Mutating an antibody against an Arm DNA-binding domain

The target is an Arm DNA-binding domain-containing protein from Gammaproteobacteria: MAITDAWLRATQGKPYKGKPEVTHRDGLGVRVSPKGKITWIYRVIYLSKPIKMKLGEYPAMKMRDALRERDKKAELVMLGVDPRVGVNLS

The starting antibody Fv is: VH: QVQLVQSGAEVKKPGASVKVSCKASGYSSTLPIVNWVRQAPGQGLEWMGNINLNNGNTNYNEKFKNRVTMTRDTSTSTVYMELSSLRSEDTAVYYCAREYKGIFPYWGQGTLVTVSS VL: DIVMTQSPDSLAVSLGERATINCKSSQSLYDSDTGKNDLTWYQQKPGQPPKLLIYWADRRLSGVPDRFSGSGSGTDFTLTISSLQAEDVAVYYCQNSLSLPLTFGGGTKVEIK

Predicted complex (target, then binder):
Amino acid sequence: MAITDAWLRATQGKPYKGKPEVTHRDGLGVRVSPKGKITWIYRVIYLSKPIKMKLGEYPAMKMRDALRERDKKAELVMLGVDPRVGVNLS
Amino acid sequence: QVQLVQSGAEVKKPGASVKVSCKASGYSSTLPIVNWVRQAPGQGLEWMGNINLNNGNTNYNEKFKNRVTMTRDTSTSTVYMELSSLRSEDTAVYYCAREYKGIFPYWGQGTLVTVSS
Amino acid sequence: DIVMTQSPDSLAVSLGERATINCKSSQSLYDSDTGKNDLTWYQQKPGQPPKLLIYWADRRLSGVPDRFSGSGSGTDFTLTISSLQAEDVAVYYCQNSLSLPLTFGGGTKVEIK
């Protein structure tokens, strides 16, 4: 199921009893807390292992921004670079 | 950084074999599949096959299947391509390239193999 | 095997003008697992290995100038250089990245008119 702007607006900041992780496409998805906090996540295979990383938070990071960040991370994997560098090193 | 350094130019006679090396330095284990692509003088690019550095699995272009052998040495992160029963038509620059899902972001400098009588 | 056909074989373009290179595949390059078209573009200058420009048909590799763009889907693809520069004189190749054997177009030589 693809994530929509309408669903994101309806979900953000409200009590949430749905699935804690909802998939969009190509490894992009969200994690939703019980209080409706929405975090963009990216799942990809790196070094033959599935990895997961945070890209940012909705609504500060909109869908278009999340797609762009996902694409940047995908290019790092193509280049043989750990996509978590710069996000996970702090 | 990821680098691919190939062995030097070779001159061979028809019927001989050639073995070209390609050292995949840097973070070579992160992109374990190395491809071989050749280019005859003034001609286009021709895929010969690939080898996985981690497990040794190979895929060969059917055109070369009976004449090409690709091997690896994991201790030095080096792959080898051996082409046997050489003909003058095998005169070309031979490239190794690192692969990500059919895409070649990194290429070696090329090795000229000249086959002449 | 997927046959890759490029046109034209050579192209002469004035500095600052647009260069357009076409690539056709004998089978669709759409990858249903990823939703991308697995078509790759390379630039090759004399005496050098090919250099990656565009992947997944329309994604420009970081560091490649904005004047390079890729488009198309399925079996029909285009590489465009919006304003040709002197350093863009090279041979350009498209590549099937979808399935083995990996195959290349015959190349398009771009020259200054």

The site centers on a target helix carrying D71, A74, E75, V77, M78 and L79. Heavy CDR-H3 and light CDR-L2 cover it, while CDR-H1 reaches the target's loop residues L47 and G80. Antibody residues are marked heavy or light and numbered sequentially along each chain; unmarked residues are the target's. Every structure and outcome here comes from computation, not from experiment. The starting design is the first lead.

With heavy L31F + heavy I103V, the complex is predicted to be less stable. Originally heavy L31 rests on G80 and heavy I103 on M78. One side chain grows and the other shrinks, but the mutant cannot be placed reliably, and neither mutation can be singled out.

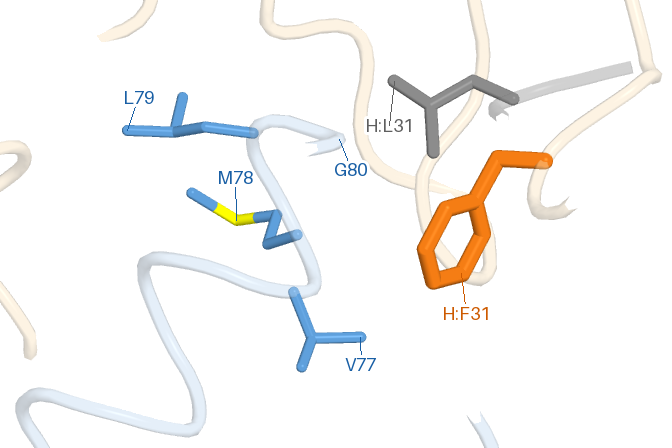
Heavy L31F overlaid on the lead's pose near V77, M78, L79 and G80, with the old side chain gray, the new one orange and target residues blue. The close-ups each come from a single predicted structure, whose polar contacts are dashed; the discussion ignores those that don't recur across predictions.

Predicted affinity after heavy I103W stands far below that of the current lead. Isoleucine makes a compact hydrophobic contact with M78. Tryptophan may be too bulky there, though the model offers no dependable pose to confirm it.

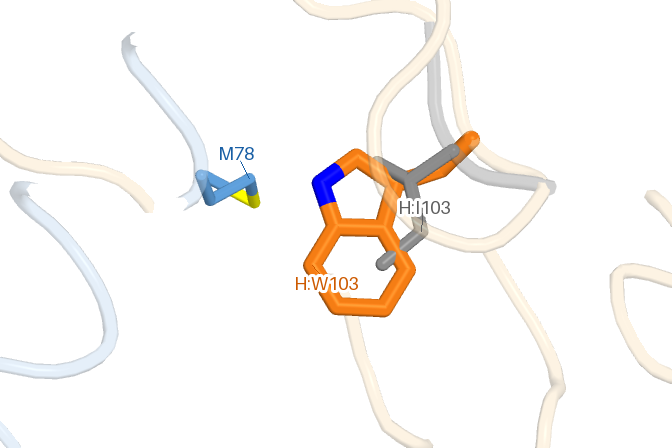
Heavy I103W overlaid on the lead's pose beside M78.

For the heavy Y100F + light S62Y mutant, modelled affinity falls sharply. In the lead, heavy Y100 lies against V77 and M78, and light S62 hydrogen bonds to E75 through both backbone and side chain. The pair removes one hydroxyl and moves another onto a large ring, leaving the binding pose uncertain.

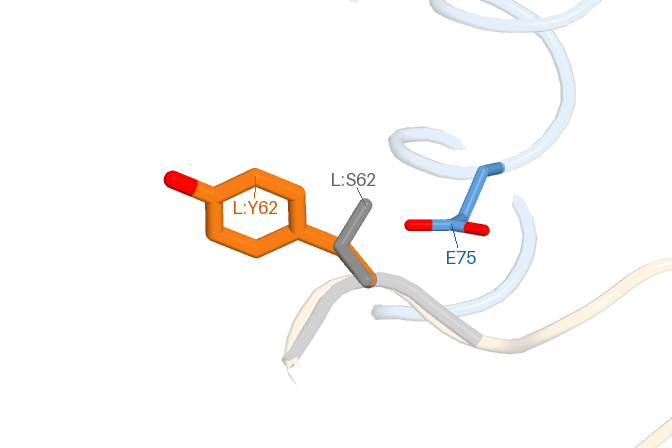
Light S62Y overlaid on the lead's pose beside E75.

In silico, light S62Y alone should greatly lower affinity. Again no reliable pose emerges. Tyrosine probably cannot reproduce serine's short reach to E75. This mutation suffices for a large loss, so the previous mutant says little about heavy Y100F.

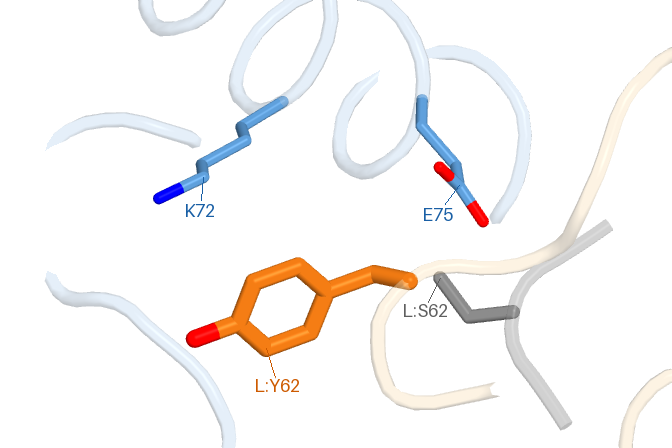
Light S62Y with K72 and E75.

Light L61M is likely a setback. Leucine in this CDR-L2 position sits against E75. Methionine is also hydrophobic but unbranched and more flexible, so shape may matter, although its own contacts are unresolved.

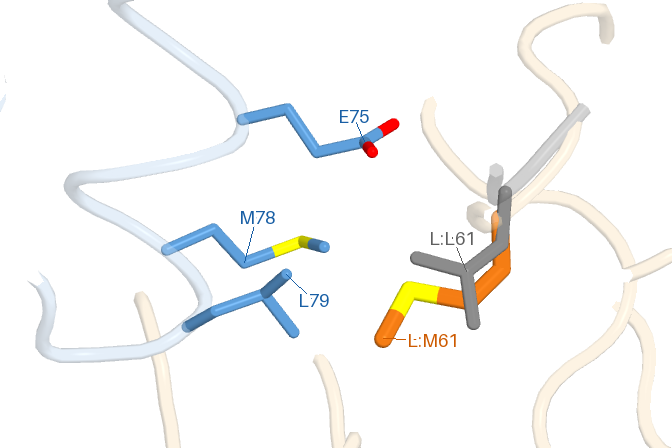
Light L61M overlaid on the lead's pose near E75, M78 and L79.

Introduced into the current lead, light S62K produces a predicted loss in binding. A positive charge near E75 looks attractive, yet the model finds no trustworthy pose. Together with the tyrosine result, this suggests that a small hydrogen-bonding residue fits best.

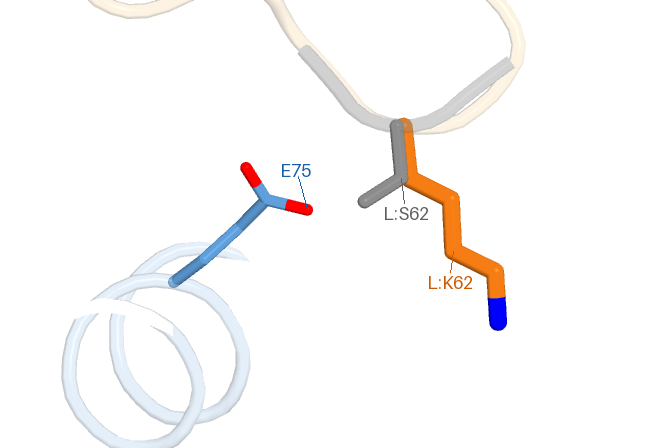
Light S62K overlaid on the lead's pose beside E75.

Assuming the antibody acquires heavy Y100A + light Y55S, the modelled complex is much less stable. Both tyrosines touch M78, and the framework residue light Y55 also contacts and hydrogen bonds to E75. Removing both rings plausibly uncovers the methionine, but the pose is uncertain and their shares cannot be separated.

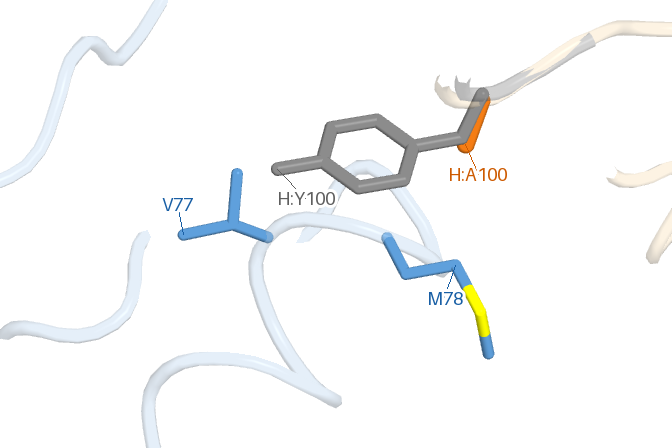
Heavy Y100A overlaid on the lead's pose near V77 and M78.

Computed affinity after heavy S28T + heavy K101R stands above that of the current lead. Neither position, in CDR-H1 and CDR-H3 respectively, touches the target consistently before or after, so their contacts do not explain the gain. Heavy Y27 newly meets G80 and V81, perhaps through a shift in its loop. Both mutations are carried forward.

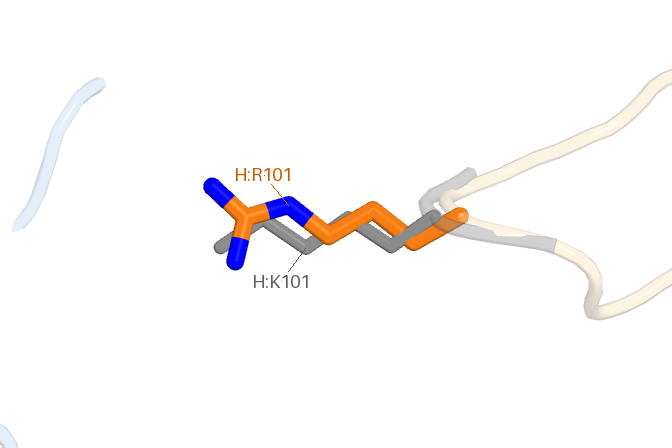
Heavy K101R, with no target residue close enough to be drawn.

For the light W56F + light R60L mutant, predicted affinity falls. Light W56 leans on A74, a contact that the smaller phenylalanine fails to hold. Light position 60 only grazes E75 with either side chain. The lost packing is the more visible cause, though it is not tested alone.

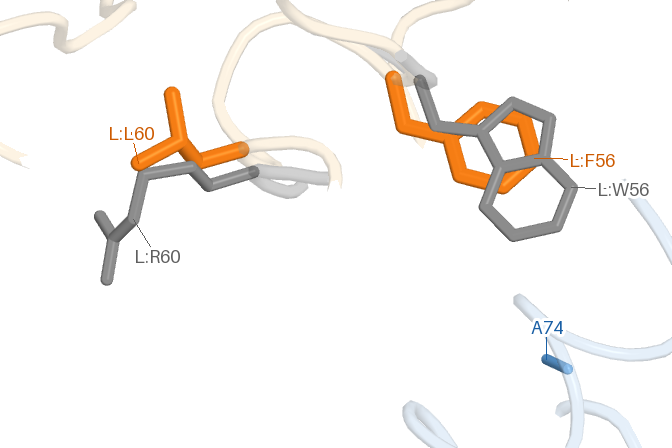
Light R60L + light W56F, with A74.

In silico, heavy T30N + light K36R should raise affinity. Heavy T30 touches Y46, L47 and G80 and hydrogen bonds to the G80 backbone; asparagine keeps Y46 and bonds to the V77 backbone instead. In CDR-L1, light K36 forms a salt bridge with D26, whereas arginine's broad charged group pairs with both D26 and D71, despite lying near the positive R70.

Heavy R101 and light T34 now engage D26 too, while heavy Y27 loses its contacts. The richer network around the aspartates may account for the gain, and the pair joins the lead.

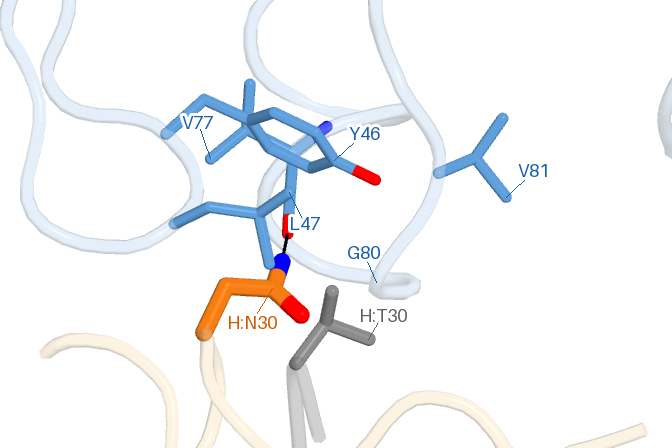
Heavy T30N with Y46, L47, V77, G80 and V81.

Heavy R101K + light T34S is likely a step backward. Lysine loses the arginine's salt bridge to D26, and serine, lacking threonine's methyl group, only brushes R25 and D26. Heavy P105 also loses contact with M78. Both mutations are conservative, yet both loosen the modelled hold on D26.

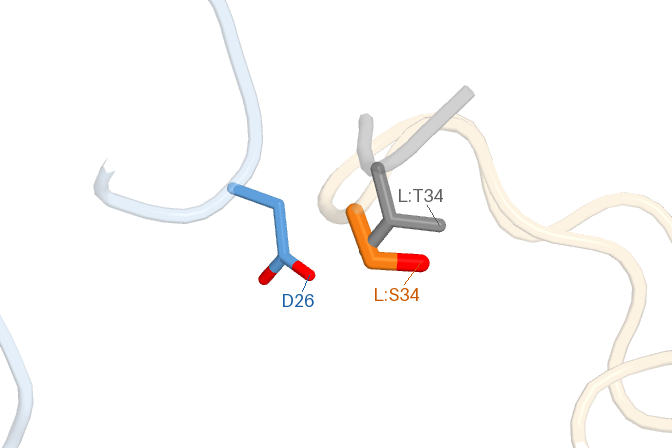
Light T34S beside D26.

Introduced into the current lead, heavy N30V + light R59F produces a large predicted loss in binding. Valine touches Y46 and L47, but its side chain cannot hydrogen bond to the V77 backbone. Phenylalanine in CDR-L2 stays against D71 without arginine's salt bridge, and light W56 leaves A74. Trading polar bonds for nonpolar contact probably costs the mutant, at either position or both.

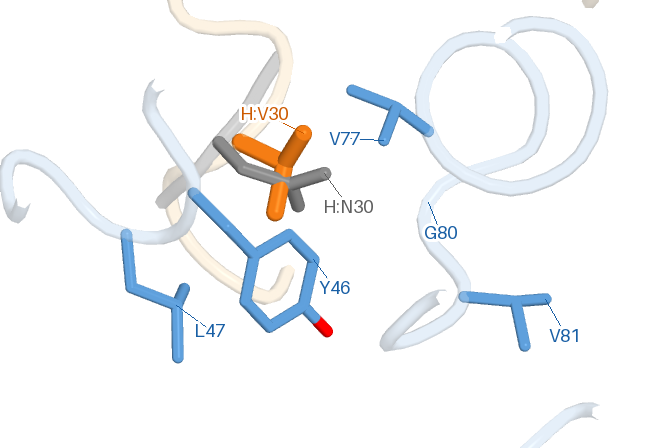
Heavy N30V with Y46, L47, V77, G80 and V81.

With light S32D + light L61R, the complex is expected to be much less stable. Light S32 is only just within reach of R25, and aspartate makes no lasting contact. Light L61 packs against E75 and L79, while arginine scarcely meets either. Heavy R101 and light T34 lose D26, heavy N30 switches its bond from V77 to G80, and light R59 nears the like-charged R70. Charges that look complementary form no new salt bridge here.

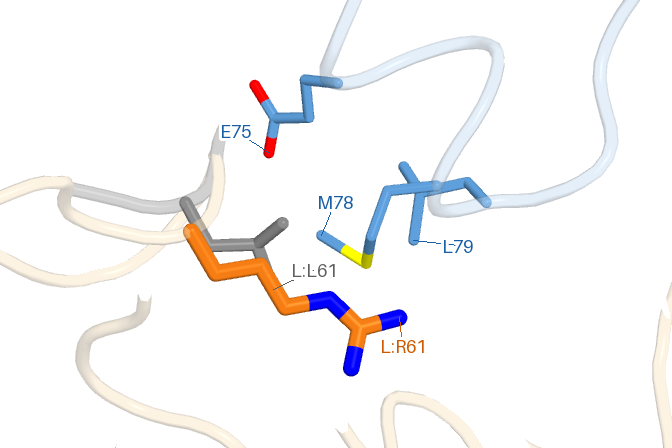
Light L61R with E75, M78 and L79.

Predicted affinity after heavy S29K + light R36G stands below that of the current lead. Lysine weakens the contact that heavy S29 makes with L47, and glycine gives up the salt bridges to D26 and D71. Heavy R101 also loses D26, heavy P105 leaves M78, and light R59 approaches R70. The missing bridges are a plausible cause, though the lysine may contribute.

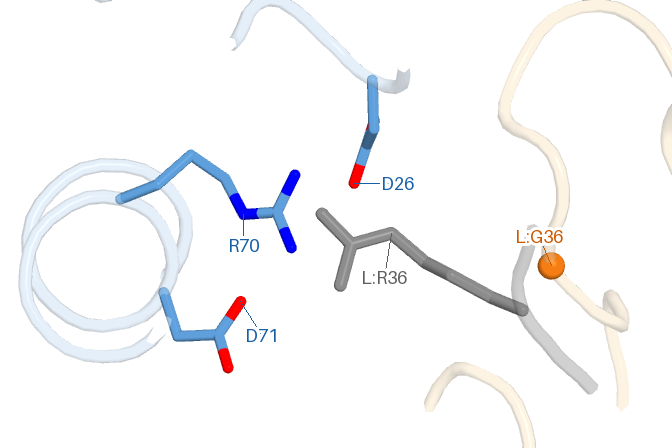
Light R36G with D26, R70 and D71.

For the light R59Y mutant, modelled affinity rises. Arginine's salt bridge to D71 gives way to a ring that lies along R68, D71 and E75 and hydrogen bonds to E75. Light Y55 relinquishes E75, and heavy N30 adds a bond to the L47 backbone. Light R36 still pairs with D71, which may make the old bridge expendable. The earlier phenylalanine lacked this hydroxyl, but it came with heavy N30V, so the hydroxyl's value remains an inference. This mutation is kept.

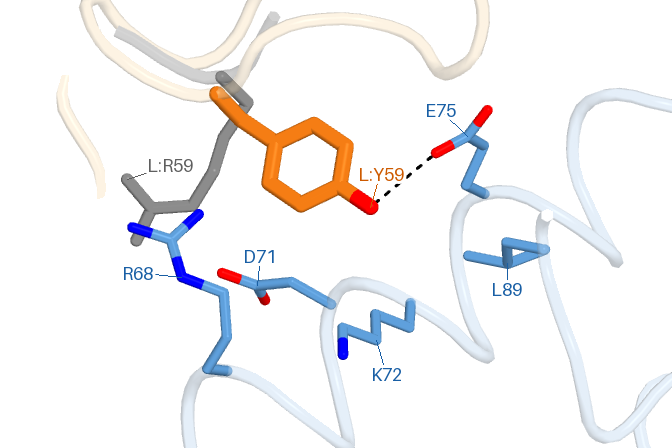
Light R59Y with R68, D71, K72, E75 and L89.

The best design overall carries heavy S28T + T30N + K101R and light K36R + R59Y. It is predicted to bind far better than the start, with moderate confidence in its modelled interface.

Its sequence is: VH: QVQLVQSGAEVKKPGASVKVSCKASGYTSNLPIVNWVRQAPGQGLEWMGNINLNNGNTNYNEKFKNRVTMTRDTSTSTVYMELSSLRSEDTAVYYCAREYRGIFPYWGQGTLVTVSS VL: DIVMTQSPDSLAVSLGERATINCKSSQSLYDSDTGRNDLTWYQQKPGQPPKLLIYWADYRLSGVPDRFSGSGSGTDFTLTISSLQAEDVAVYYCQNSLSLPLTFGGGTKVEIK

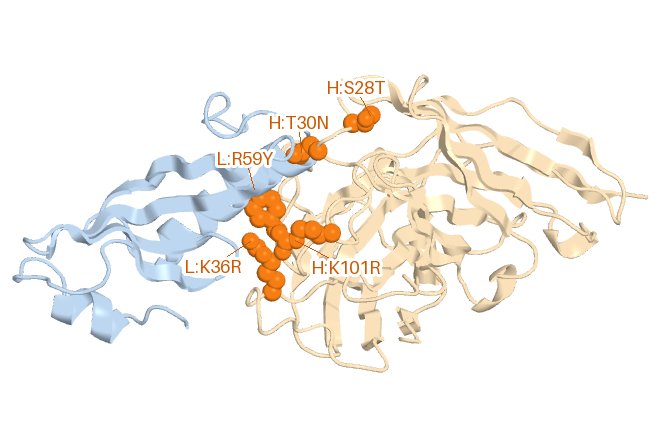
The final complex, with the target pale blue, the antibody pale orange and side chains that differ from the start as orange spheres.

The predictions favor hydrophobic cover for M78, supplied by heavy Y100 and P105 and light L52 and Y55, with heavy Y106 on L79 and light W56 on A74. The target's acidic residues suit arginines at light 36 and heavy 101, threonine at light 34, and uncharged partners for E75: tyrosine at light 59, leucine at light 61 and serine at light 62. At heavy 30, the models favor a polar side chain that can bond to the target's backbone.

They disfavor long or bulky residues at light 62, tryptophan at heavy 103 and methionine at light 61. On the weaker evidence of paired mutations, they also argue against shrinking the aromatics on the helix, removing the arginines near D26, or adding a charge merely because an opposite one lies nearby.